Mutating a minibinder against a plant X8 domain

The target was an X8 domain-containing protein from a flowering plant: MAKLPALCLCLLIFSSKTWCIAKPSTDETALQNNIEYACPLVDCSKFLQPGCPCFEPDNRMNHASVAMNVFYQRNGRNKWNCDFNNSGLITLTDPSYGGCVFE

The starting design was a minibinder of 83 residues: DGDDDDDFSEEGLEYIIELLNFLVRRGYISEKTADRFIRLAKEMFETDPDDREEAVEYILDRIFQHVKQQGLNVYEVLADFAA

A model of the two together, with the target as the first chain:
């Protein structure tokens, strides 16, 4: 009986989805560096162009967060894939908004 | 920064929650969406407490972008909230 609750907890932890976004305090230079690192690797042209749902708001905080998350998700959601020189924040809460669905 | 003005971040979180509850009450957003923004705000406040003012700005930006993408005028929504 006591082992069943522990097993359920482990399964919940393993099944929990996480996202990577930029820390709110990340300065513009670091955001730009994050974009320039992640976008070639994930091909941001497919989801971060004017007219795409996640392009708005048109600022580096948003663009970096979207790109960083795509990189994080596609590399298996490992902690080190959200480091970005200590500017990445792993969230347990879906950061999607409006028509912008984070991967 | 050598004072306790960081307590403003708790007021910022309360402001966000009040705004989200208002938006749900007026039917501007779903309760599910509001709950998600509240949880995200709490996570940001807990993870990086020294930058909570920036976290408030980030969350507000997301809320307003959500409202805008629903076809609403953000200025009119804010005026309604302040009244």
């Amino acid at each position: 009986m006591a082992k069943l609750p522990a097993l359920c907890l482990c399964l919940l932890i393993f099944s929990s989805k996480t996202w990577c976004i930029a820390k709110p305090s990340t300065d513009e230079t670091a955001l730009q560096n994050n974009i320039e690192y992640a976008c070639p690797l994930v091909d941001c042209s497919k989801f971060l162009q004017p007219g795409c749902p996640c392009f708005e708001p048109d600022n580096r905080m948003n663009h970096a967060s979207v790109a960083m998350n795509v990189f994080y998700q596609r590399n298996g959601r490992n902690k080190w894939n959200c480091d970005f020189n200590n500017s990445g924040l792993i969230t347990l809460t879906d950061p999607s908004y409006g028509g912008c669905v984070f991967e | 920064d050598g004072d306790d003005d960081d307590d403003f971040s708790e007021e910022g979180l309360e402001y966000i929650i009040e705004l989200l509850n208002f938006l749900v009450r007026r039917g501007y957003i779903s309760e599910k969406t509001a709950d998600r923004f509240i949880r995200l705000a709490k996570e940001m406040f807990e993870t990086d407490p020294d930058d909570r003012e920036e976290a408030v700005e980030y969350i507000l930006d997301r809320i307003f972008q959500h409202v805008k993408q629903q076809g609403l005028n953000v200025y009119e929504v804010l005026a309604d909230f302040a009244a």

The site on the target was made mostly of loops. One stretch ran from Leu89 and Thr91, in a strand, through the loop from Leu92 to Gly99. Beside it lay Ile21 and the Lys23–Ser25 loop, along with Glu56, Pro57 and the helical residues Met61 and Asn62. The binder met this surface with its second and third helices and the loop between them. All structures and binding effects described here were predicted by computation, and none should be taken as an experimental result.

Each variant was built on, and compared with, the best design up to that point, called the reference. Mutated residues always belong to the binder, and the partners they touch belong to the target.

1. Asp48→Pro and Tyr58→Phe were made together in the starting design. Asp48, in the connecting loop, had hydrogen-bonded to the target's Ser25, and Tyr58, in helix 3, had rested against Met61. The calculation disfavored the pair. Phe58 kept Met61 and also reached Ile21, but Pro48 made no lasting contact, and the binder's Glu43 lost its hydrogen bond to Thr91. Proline cannot replace a carboxylate as a partner for serine and may also have strained the loop, although the two mutations cannot be judged separately.

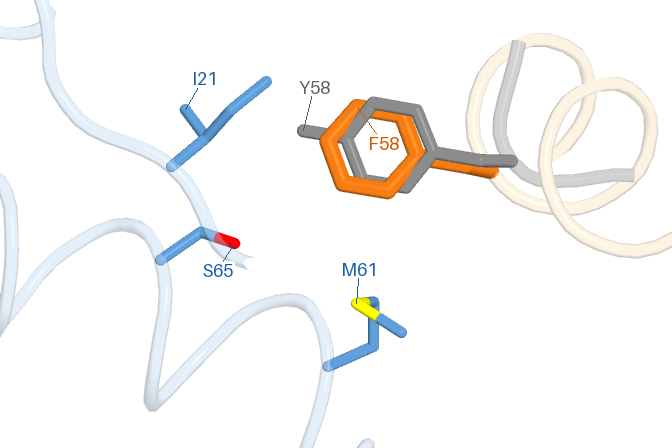
Tyr58→Phe near Ile21, Met61 and Ser65, with the old side chain in gray, the new one in orange and the target's residues in blue. Throughout, dashed lines are the polar contacts of just the one model drawn; the text goes by what most predictions agree on, which may be fewer bonds.

2. Leu40→Phe enlarged a helix 2 side chain that sat against the target's Thr91, Thr93 and Pro95. This was computed to be unfavorable. The ring retained those partners and added Ile21, while the binder's Arg62 stopped packing on the target's Asn62 and gained a hydrogen bond to the Pro95 backbone. Phenylalanine was perhaps too bulky for a space that leucine already filled.

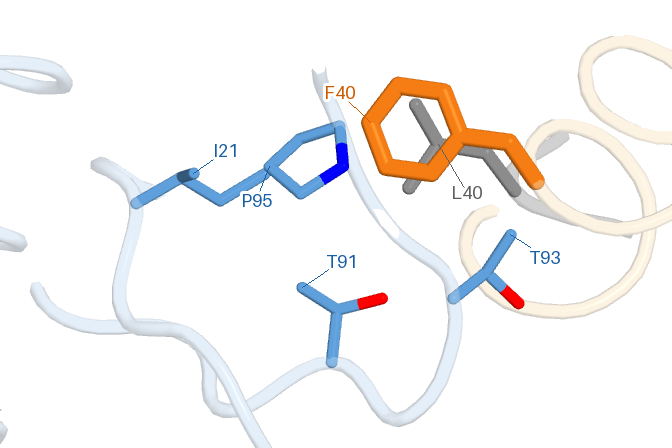
Leu40→Phe among the target's Ile21, Thr91, Thr93 and Pro95.

3. His66→Tyr altered a helix 3 residue that lay on the target's Tyr97 and Gly98 and hydrogen-bonded to the Gly98 backbone. The variant was disfavored by the calculation. Tyrosine packed on the same residues but did not make the hydrogen bond. Its hydroxyl, at the far end of a longer side chain, was probably out of position for a backbone so close by.

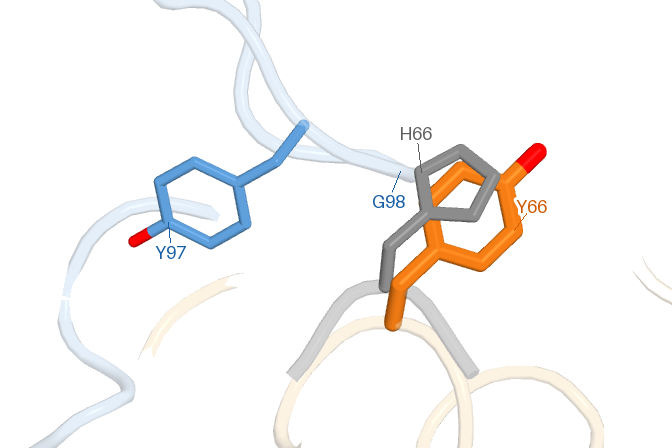
His66→Tyr beside the target's Tyr97 and Gly98.

4. Glu54→Gly and Gln69→His were combined in helix 3. Glu54 had leaned on the target's Pro24, and Gln69 had touched Gly98 and hydrogen-bonded to the Gly99 backbone. The calculation favored this variant, and it became the reference. Gly54 hardly reached Pro24, His69 lay against both glycines without the hydrogen bond, and the binder's Asp48 gained contact with Lys23. A flat ring may suit the exposed backbone of a glycine pair, or removing the glutamate may have let the neighboring loop settle. Neither mutation can be credited alone.

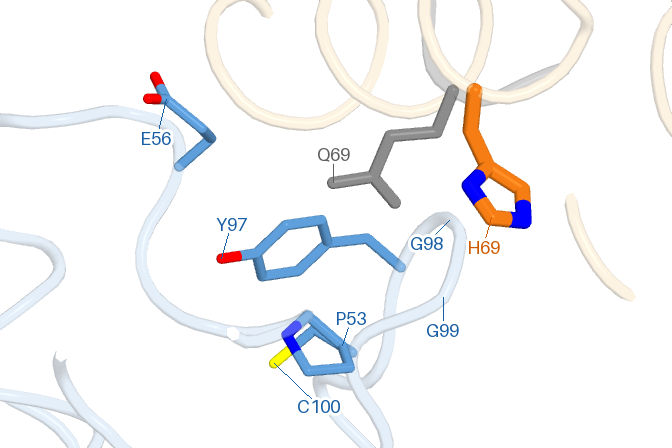
Gln69→His with the target's Glu56, Tyr97, Gly98 and Gly99 among the surrounding residues.

5. Tyr58→Ala and Asp61→Ala shortened two helix 3 side chains. In the new reference, Tyr58 covered the target's Ile21 and Met61, while Asp61 touched Pro57 and hydrogen-bonded to Asn59. Together they were computed to be unfavorable. Ala58 had no stable partner, and Ala61 only grazed Pro57. The binder's Arg62 traded its hydrogen bond with the target's Asn62 for one with the Pro95 backbone, and its Asp48 shifted its packing from Lys23 to Ser25. The loss of both nonpolar cover and a polar partner is a plausible explanation.

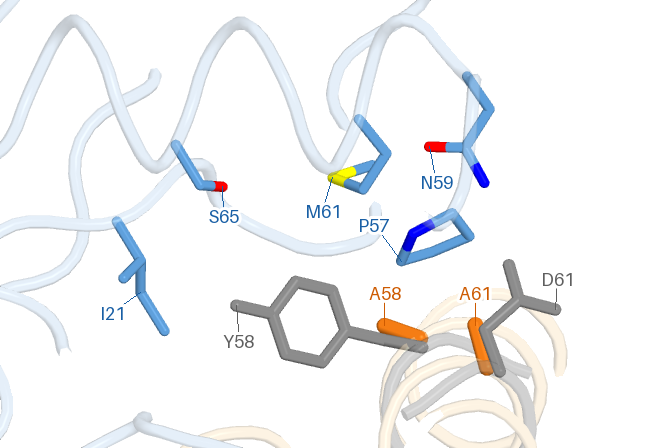
Tyr58→Ala and Asp61→Ala facing the target's Ile21, Pro57, Asn59 and Met61.

6. Gln65→Leu replaced a helix 3 amide lodged among the target's Glu56, Pro57 and Tyr97. The calculation disfavored it. Leucine had the same neighbors, although the binder's Asp61 came away from Pro57. The contacts say little about the cause, but a polar tip may be more comfortable than a branched hydrocarbon next to the Glu56 carboxylate.

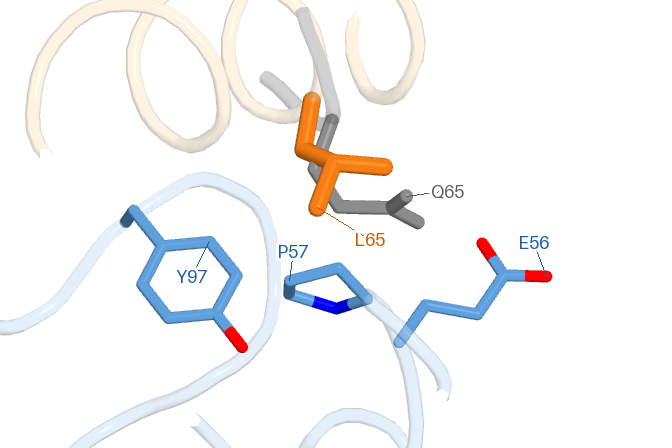
Gln65→Leu against the target's Glu56, Pro57 and Tyr97.

7. Arg36→Lys and Phe37→Ile changed adjacent residues of helix 2. Arg36 had hydrogen-bonded to the target's backbone at Asp94 and Ser96, and Phe37 had packed against Tyr97. This combination was computed to be unfavorable. Lys36 kept the bond to Ser96 but merely touched Asp94, Ile37 found no consistent partner, and the binder's Asp61 lost Pro57. Lysine bridges separate carbonyls less readily than arginine, and isoleucine has less reach than phenylalanine, so either could have contributed.

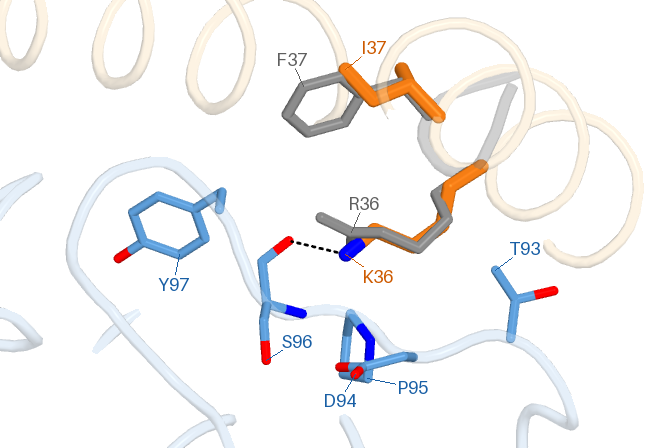
Arg36→Lys and Phe37→Ile along the target loop from Thr93 to Tyr97.

8. Arg39→Tyr was made at a helix 2 position that only brushed the target's Thr93. The calculation was essentially indifferent, and arginine was retained. Tyrosine did pack on Thr93, but with no predicted gain, which suggests that this position lay at a tolerant edge of the interface.

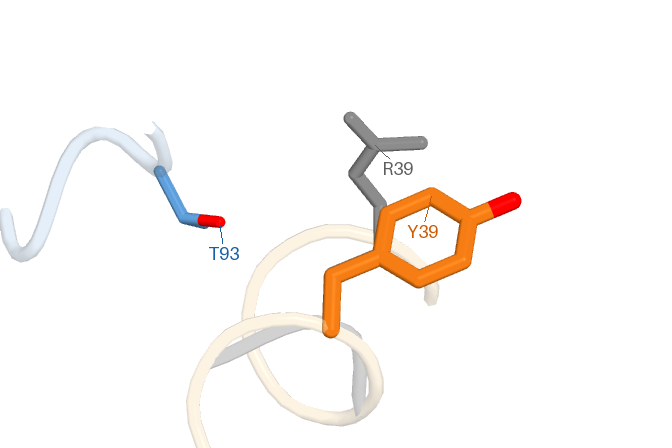
Arg39→Tyr next to the target's Thr93.

9. Asp51→Ser in the connecting loop was paired with His69→Asn in helix 3. Asp51 had touched the target's Ser25, and His69 had covered Gly98 and Gly99. The pair was disfavored by the calculation. Ser51 touched both Pro24 and Ser25, Asn69 reached only Gly98, and the binder's Asp48 lost Lys23. Removing a negative charge near that lysine may have mattered, but this variant alone could not say which mutation was responsible.

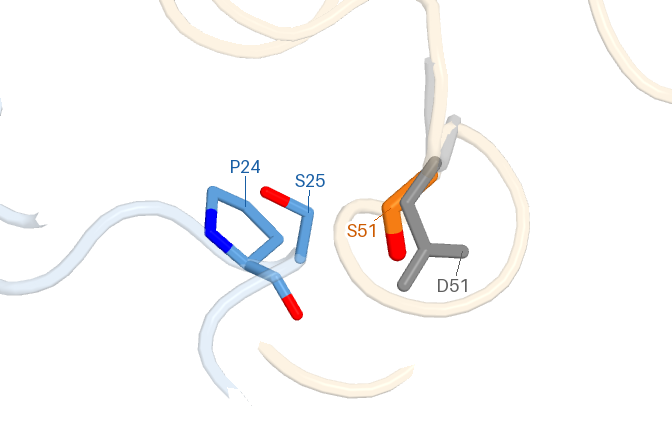
Asp51→Ser beside the target's Pro24 and Ser25.

10. Leu40→Asn put a small polar side chain where leucine spanned the target's Thr91, Thr93 and Pro95. It was computed to be strongly unfavorable. Asparagine kept only Thr93, and the binder's Glu43 no longer packed on Leu92. The threonine methyl groups and proline ring offer a nonpolar patch that an amide would cover poorly. Taken with phenylalanine, this suggested a need for a hydrophobic residue of moderate size.

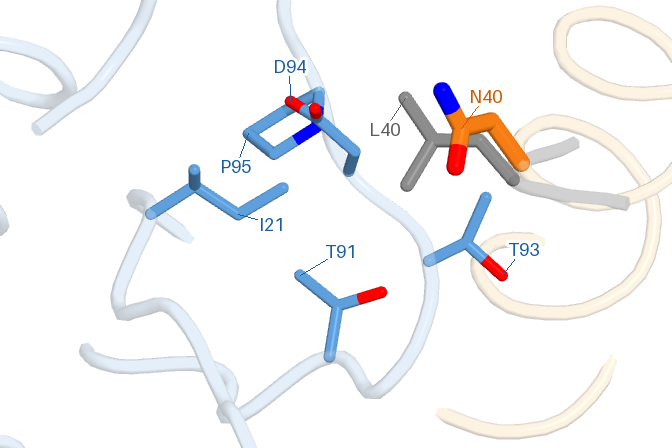
Leu40→Asn facing the target's Ile21, Thr91, Thr93 and Pro95.

11. His66→Thr returned to the residue that, in the reference, packed on the target's Gly98 and hydrogen-bonded to its backbone. This mutation was favored by the calculation and carried forward. Threonine preserved both interactions, so the contacts alone do not explain the gain. A short side chain with a hydroxyl near the helix may make the same bond with less crowding, which would also fit the poorer result with the larger tyrosine.

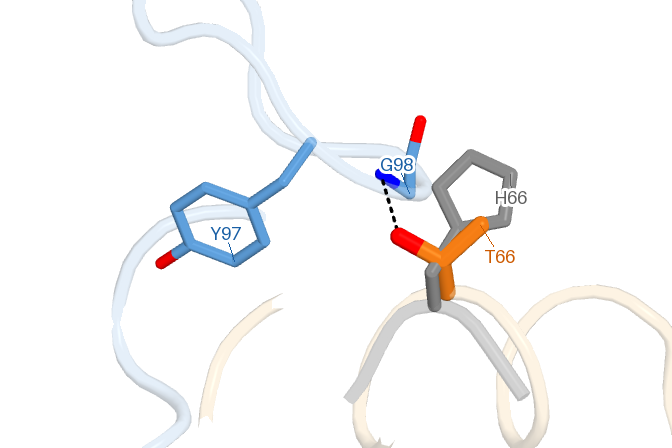
His66→Thr near the target's Tyr97 and Gly98.

12. Gln65→Lys introduced a positive charge where glutamine met the target's Glu56, Pro57 and Tyr97. The calculation strongly disfavored it. Lysine stayed against Glu56 and Tyr97 but lost Pro57, and it formed no hydrogen bond with the glutamate. A nearby opposite charge was evidently not enough. With leucine also disfavored, the position seemed to prefer a neutral, polar side chain of glutamine's shape.

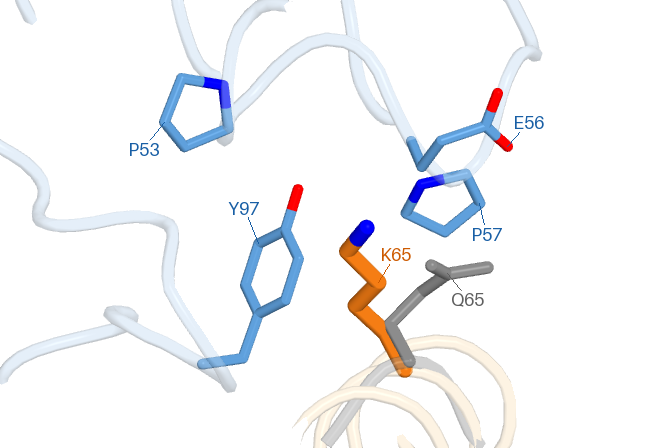
Gln65→Lys among the target's Pro53, Glu56, Pro57 and Tyr97.

13. Phe37→Leu and Met44→Leu were made together in helix 2, where Phe37 met the target's Tyr97 and Met44 lay on Pro24 and Leu89. The result was computed to be highly unfavorable. Leu44 kept methionine's partners, whereas Leu37 lost Tyr97 and only skimmed Ser96. Elsewhere in the binder, Arg36 lost Thr93 and Asp51 lost Pro24. As with isoleucine, a shorter branched residue at 37 failed to reach the tyrosine. That is a likely contributor, though a cost from Leu44 cannot be excluded.

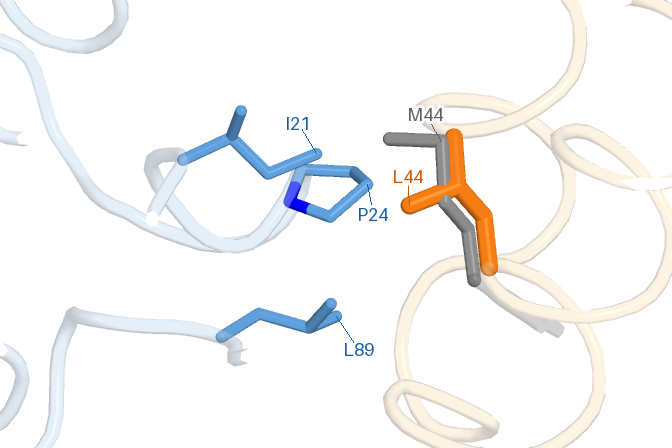
Met44→Leu against the target's Ile21, Pro24 and Leu89.

14. Arg62→Asn shortened a helix 3 residue that packed on the target's Tyr97 and Asn62 and hydrogen-bonded to the latter. The change was computed to be favorable and gave a new reference. The binder's new asparagine touched only Tyr97, and its Tyr58 lost Ile21. The design thus improved in the prediction while giving up contacts. Perhaps confining a long, charged side chain had cost more than its hydrogen bond returned.

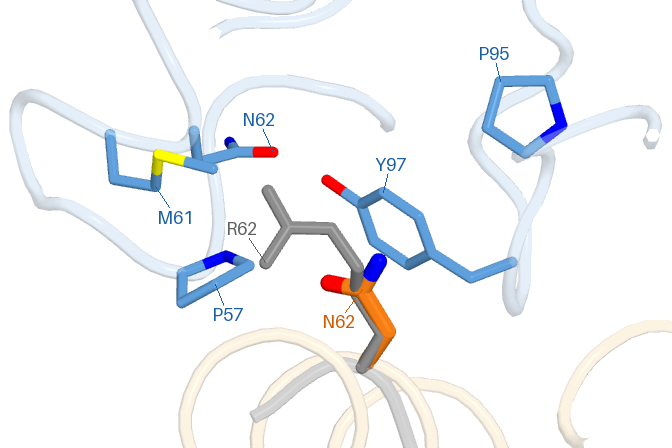
Arg62→Asn in the binder, with the target's Pro57, Met61, Asn62, Pro95 and Tyr97.

15. Asp61→Ala was next made by itself, at a point when the aspartate packed on the target's Pro57. The calculation disfavored it heavily, and the variant could not be placed on the target with confidence. Its contacts therefore could not be interpreted. The modest packing on Pro57 hardly explains so large an effect. The carboxylate may have helped orient helix 3 near Asn59, its hydrogen-bond partner in an earlier reference.

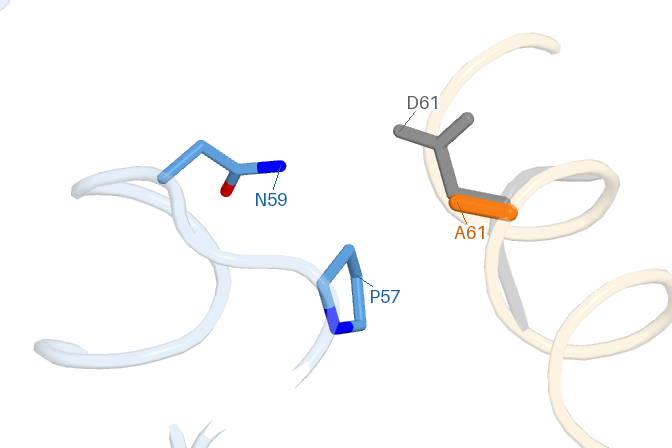
Asp61→Ala laid onto the earlier design's pose, near the target's Pro57 and Asn59.

16. Asn62→Leu made the binder's residue 62, which touched the target's Tyr97, nonpolar. This was computed to be roughly neutral, so asparagine stayed. Leucine also packed on Tyr97, and the binder's Arg36 gained contact with Asp94. Since amide and hydrocarbon served about equally, the earlier gain probably came from removing arginine's length or charge.

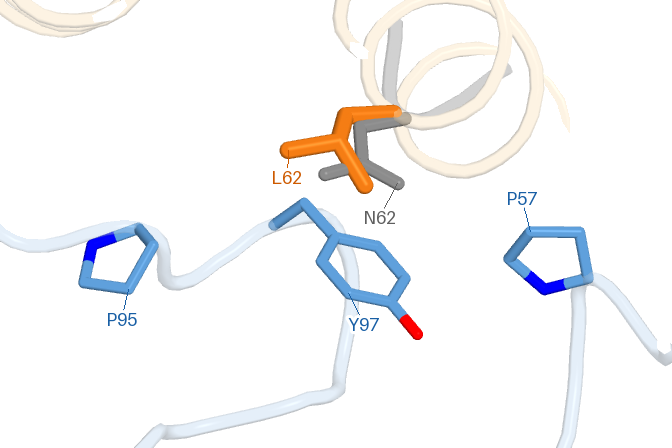
Asn62→Leu in the binder, near the target's Pro57, Pro95 and Tyr97.

17. His69→Asn was made alone, at the residue lying over the target's Gly98 and Gly99. The calculation showed no clear preference, and histidine was kept. Asparagine touched only Gly98, and the binder's Asp61 lost Pro57, so neither missing contact appeared essential. This pointed toward Asp51→Ser as the cost in variant 9, although the reference had changed in between.

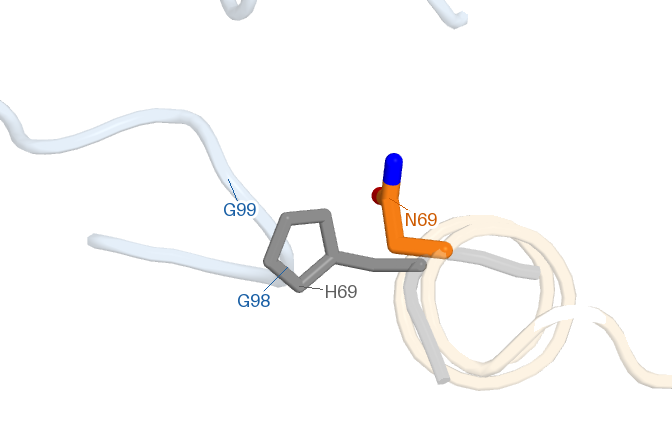
His69→Asn over the target's Gly98 and Gly99.

18. Phe37→Met exchanged the ring that packed on the target's Tyr97 for a flexible chain. The mutation was computed to make little difference and was not adopted. Methionine still reached Tyr97, while the binder's Arg36 gained packing on Asp94 and its Arg39 lost Thr93. Set beside isoleucine and leucine, this suggested that reach mattered more than aromaticity.

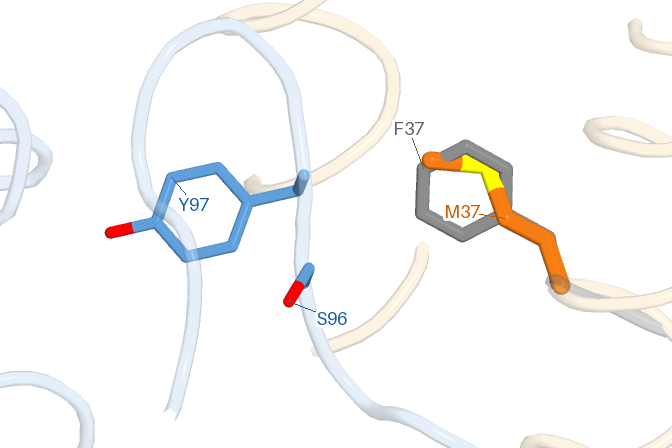
Phe37→Met beside the target's Ser96 and Tyr97.

The best design overall was variant 14, which carried Glu54→Gly, Arg62→Asn, His66→Thr and Gln69→His, all in helix 3. The calculation strongly favored it over the starting design and modelled its interface with confidence.

Its sequence was: DGDDDDDFSEEGLEYIIELLNFLVRRGYISEKTADRFIRLAKEMFETDPDDREGAVEYILDNIFQTVKHQGLNVYEVLADFAA

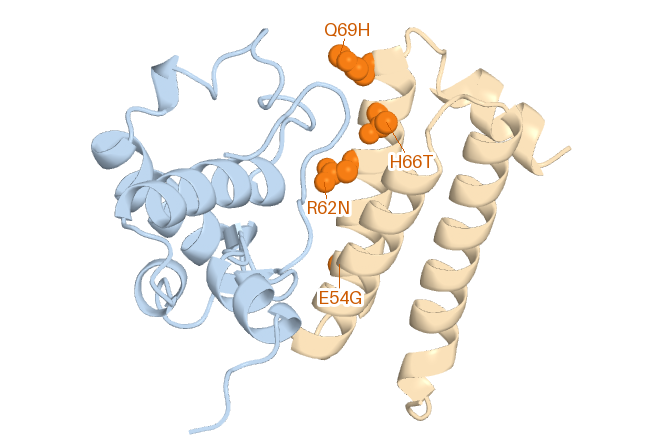
The whole final complex, with the target in pale blue, the binder in pale orange and the side chains that differ from the start as orange spheres.

For this target, the predictions favored a helix 2 that follows the stretch from Leu89 to Tyr97. That meant a medium-sized hydrophobic residue at binder position 40, on the target's Thr91, Thr93 and Pro95, and a side chain at 37 long enough to reach Tyr97, either phenylalanine or methionine. In the final model, the binder's Arg36 bonded to the backbone at Asp94 and Ser96, its Glu43 bonded along Thr91 to Thr93, and its Met44, Asp48 and Asp51 covered the region around Pro24. None of these last five was mutated alone, so their individual importance remained uncertain.

On helix 3, the predictions favored aspartate at 61 near the target's Pro57, glutamine at 65 among Glu56, Pro57 and Tyr97, a medium-sized uncharged residue at 62, and a small hydrogen-bonding residue at 66 against Gly98. Binder positions 39 and 69 tolerated some change. The calculation argued against asparagine or phenylalanine at 40, alanine at 61, lysine or leucine at 65, arginine at 62, tyrosine at 66 and, less certainly, short branched residues at 37. Throughout, a side chain's fit appeared to be a better guide to predicted binding than how many neighbors it touched.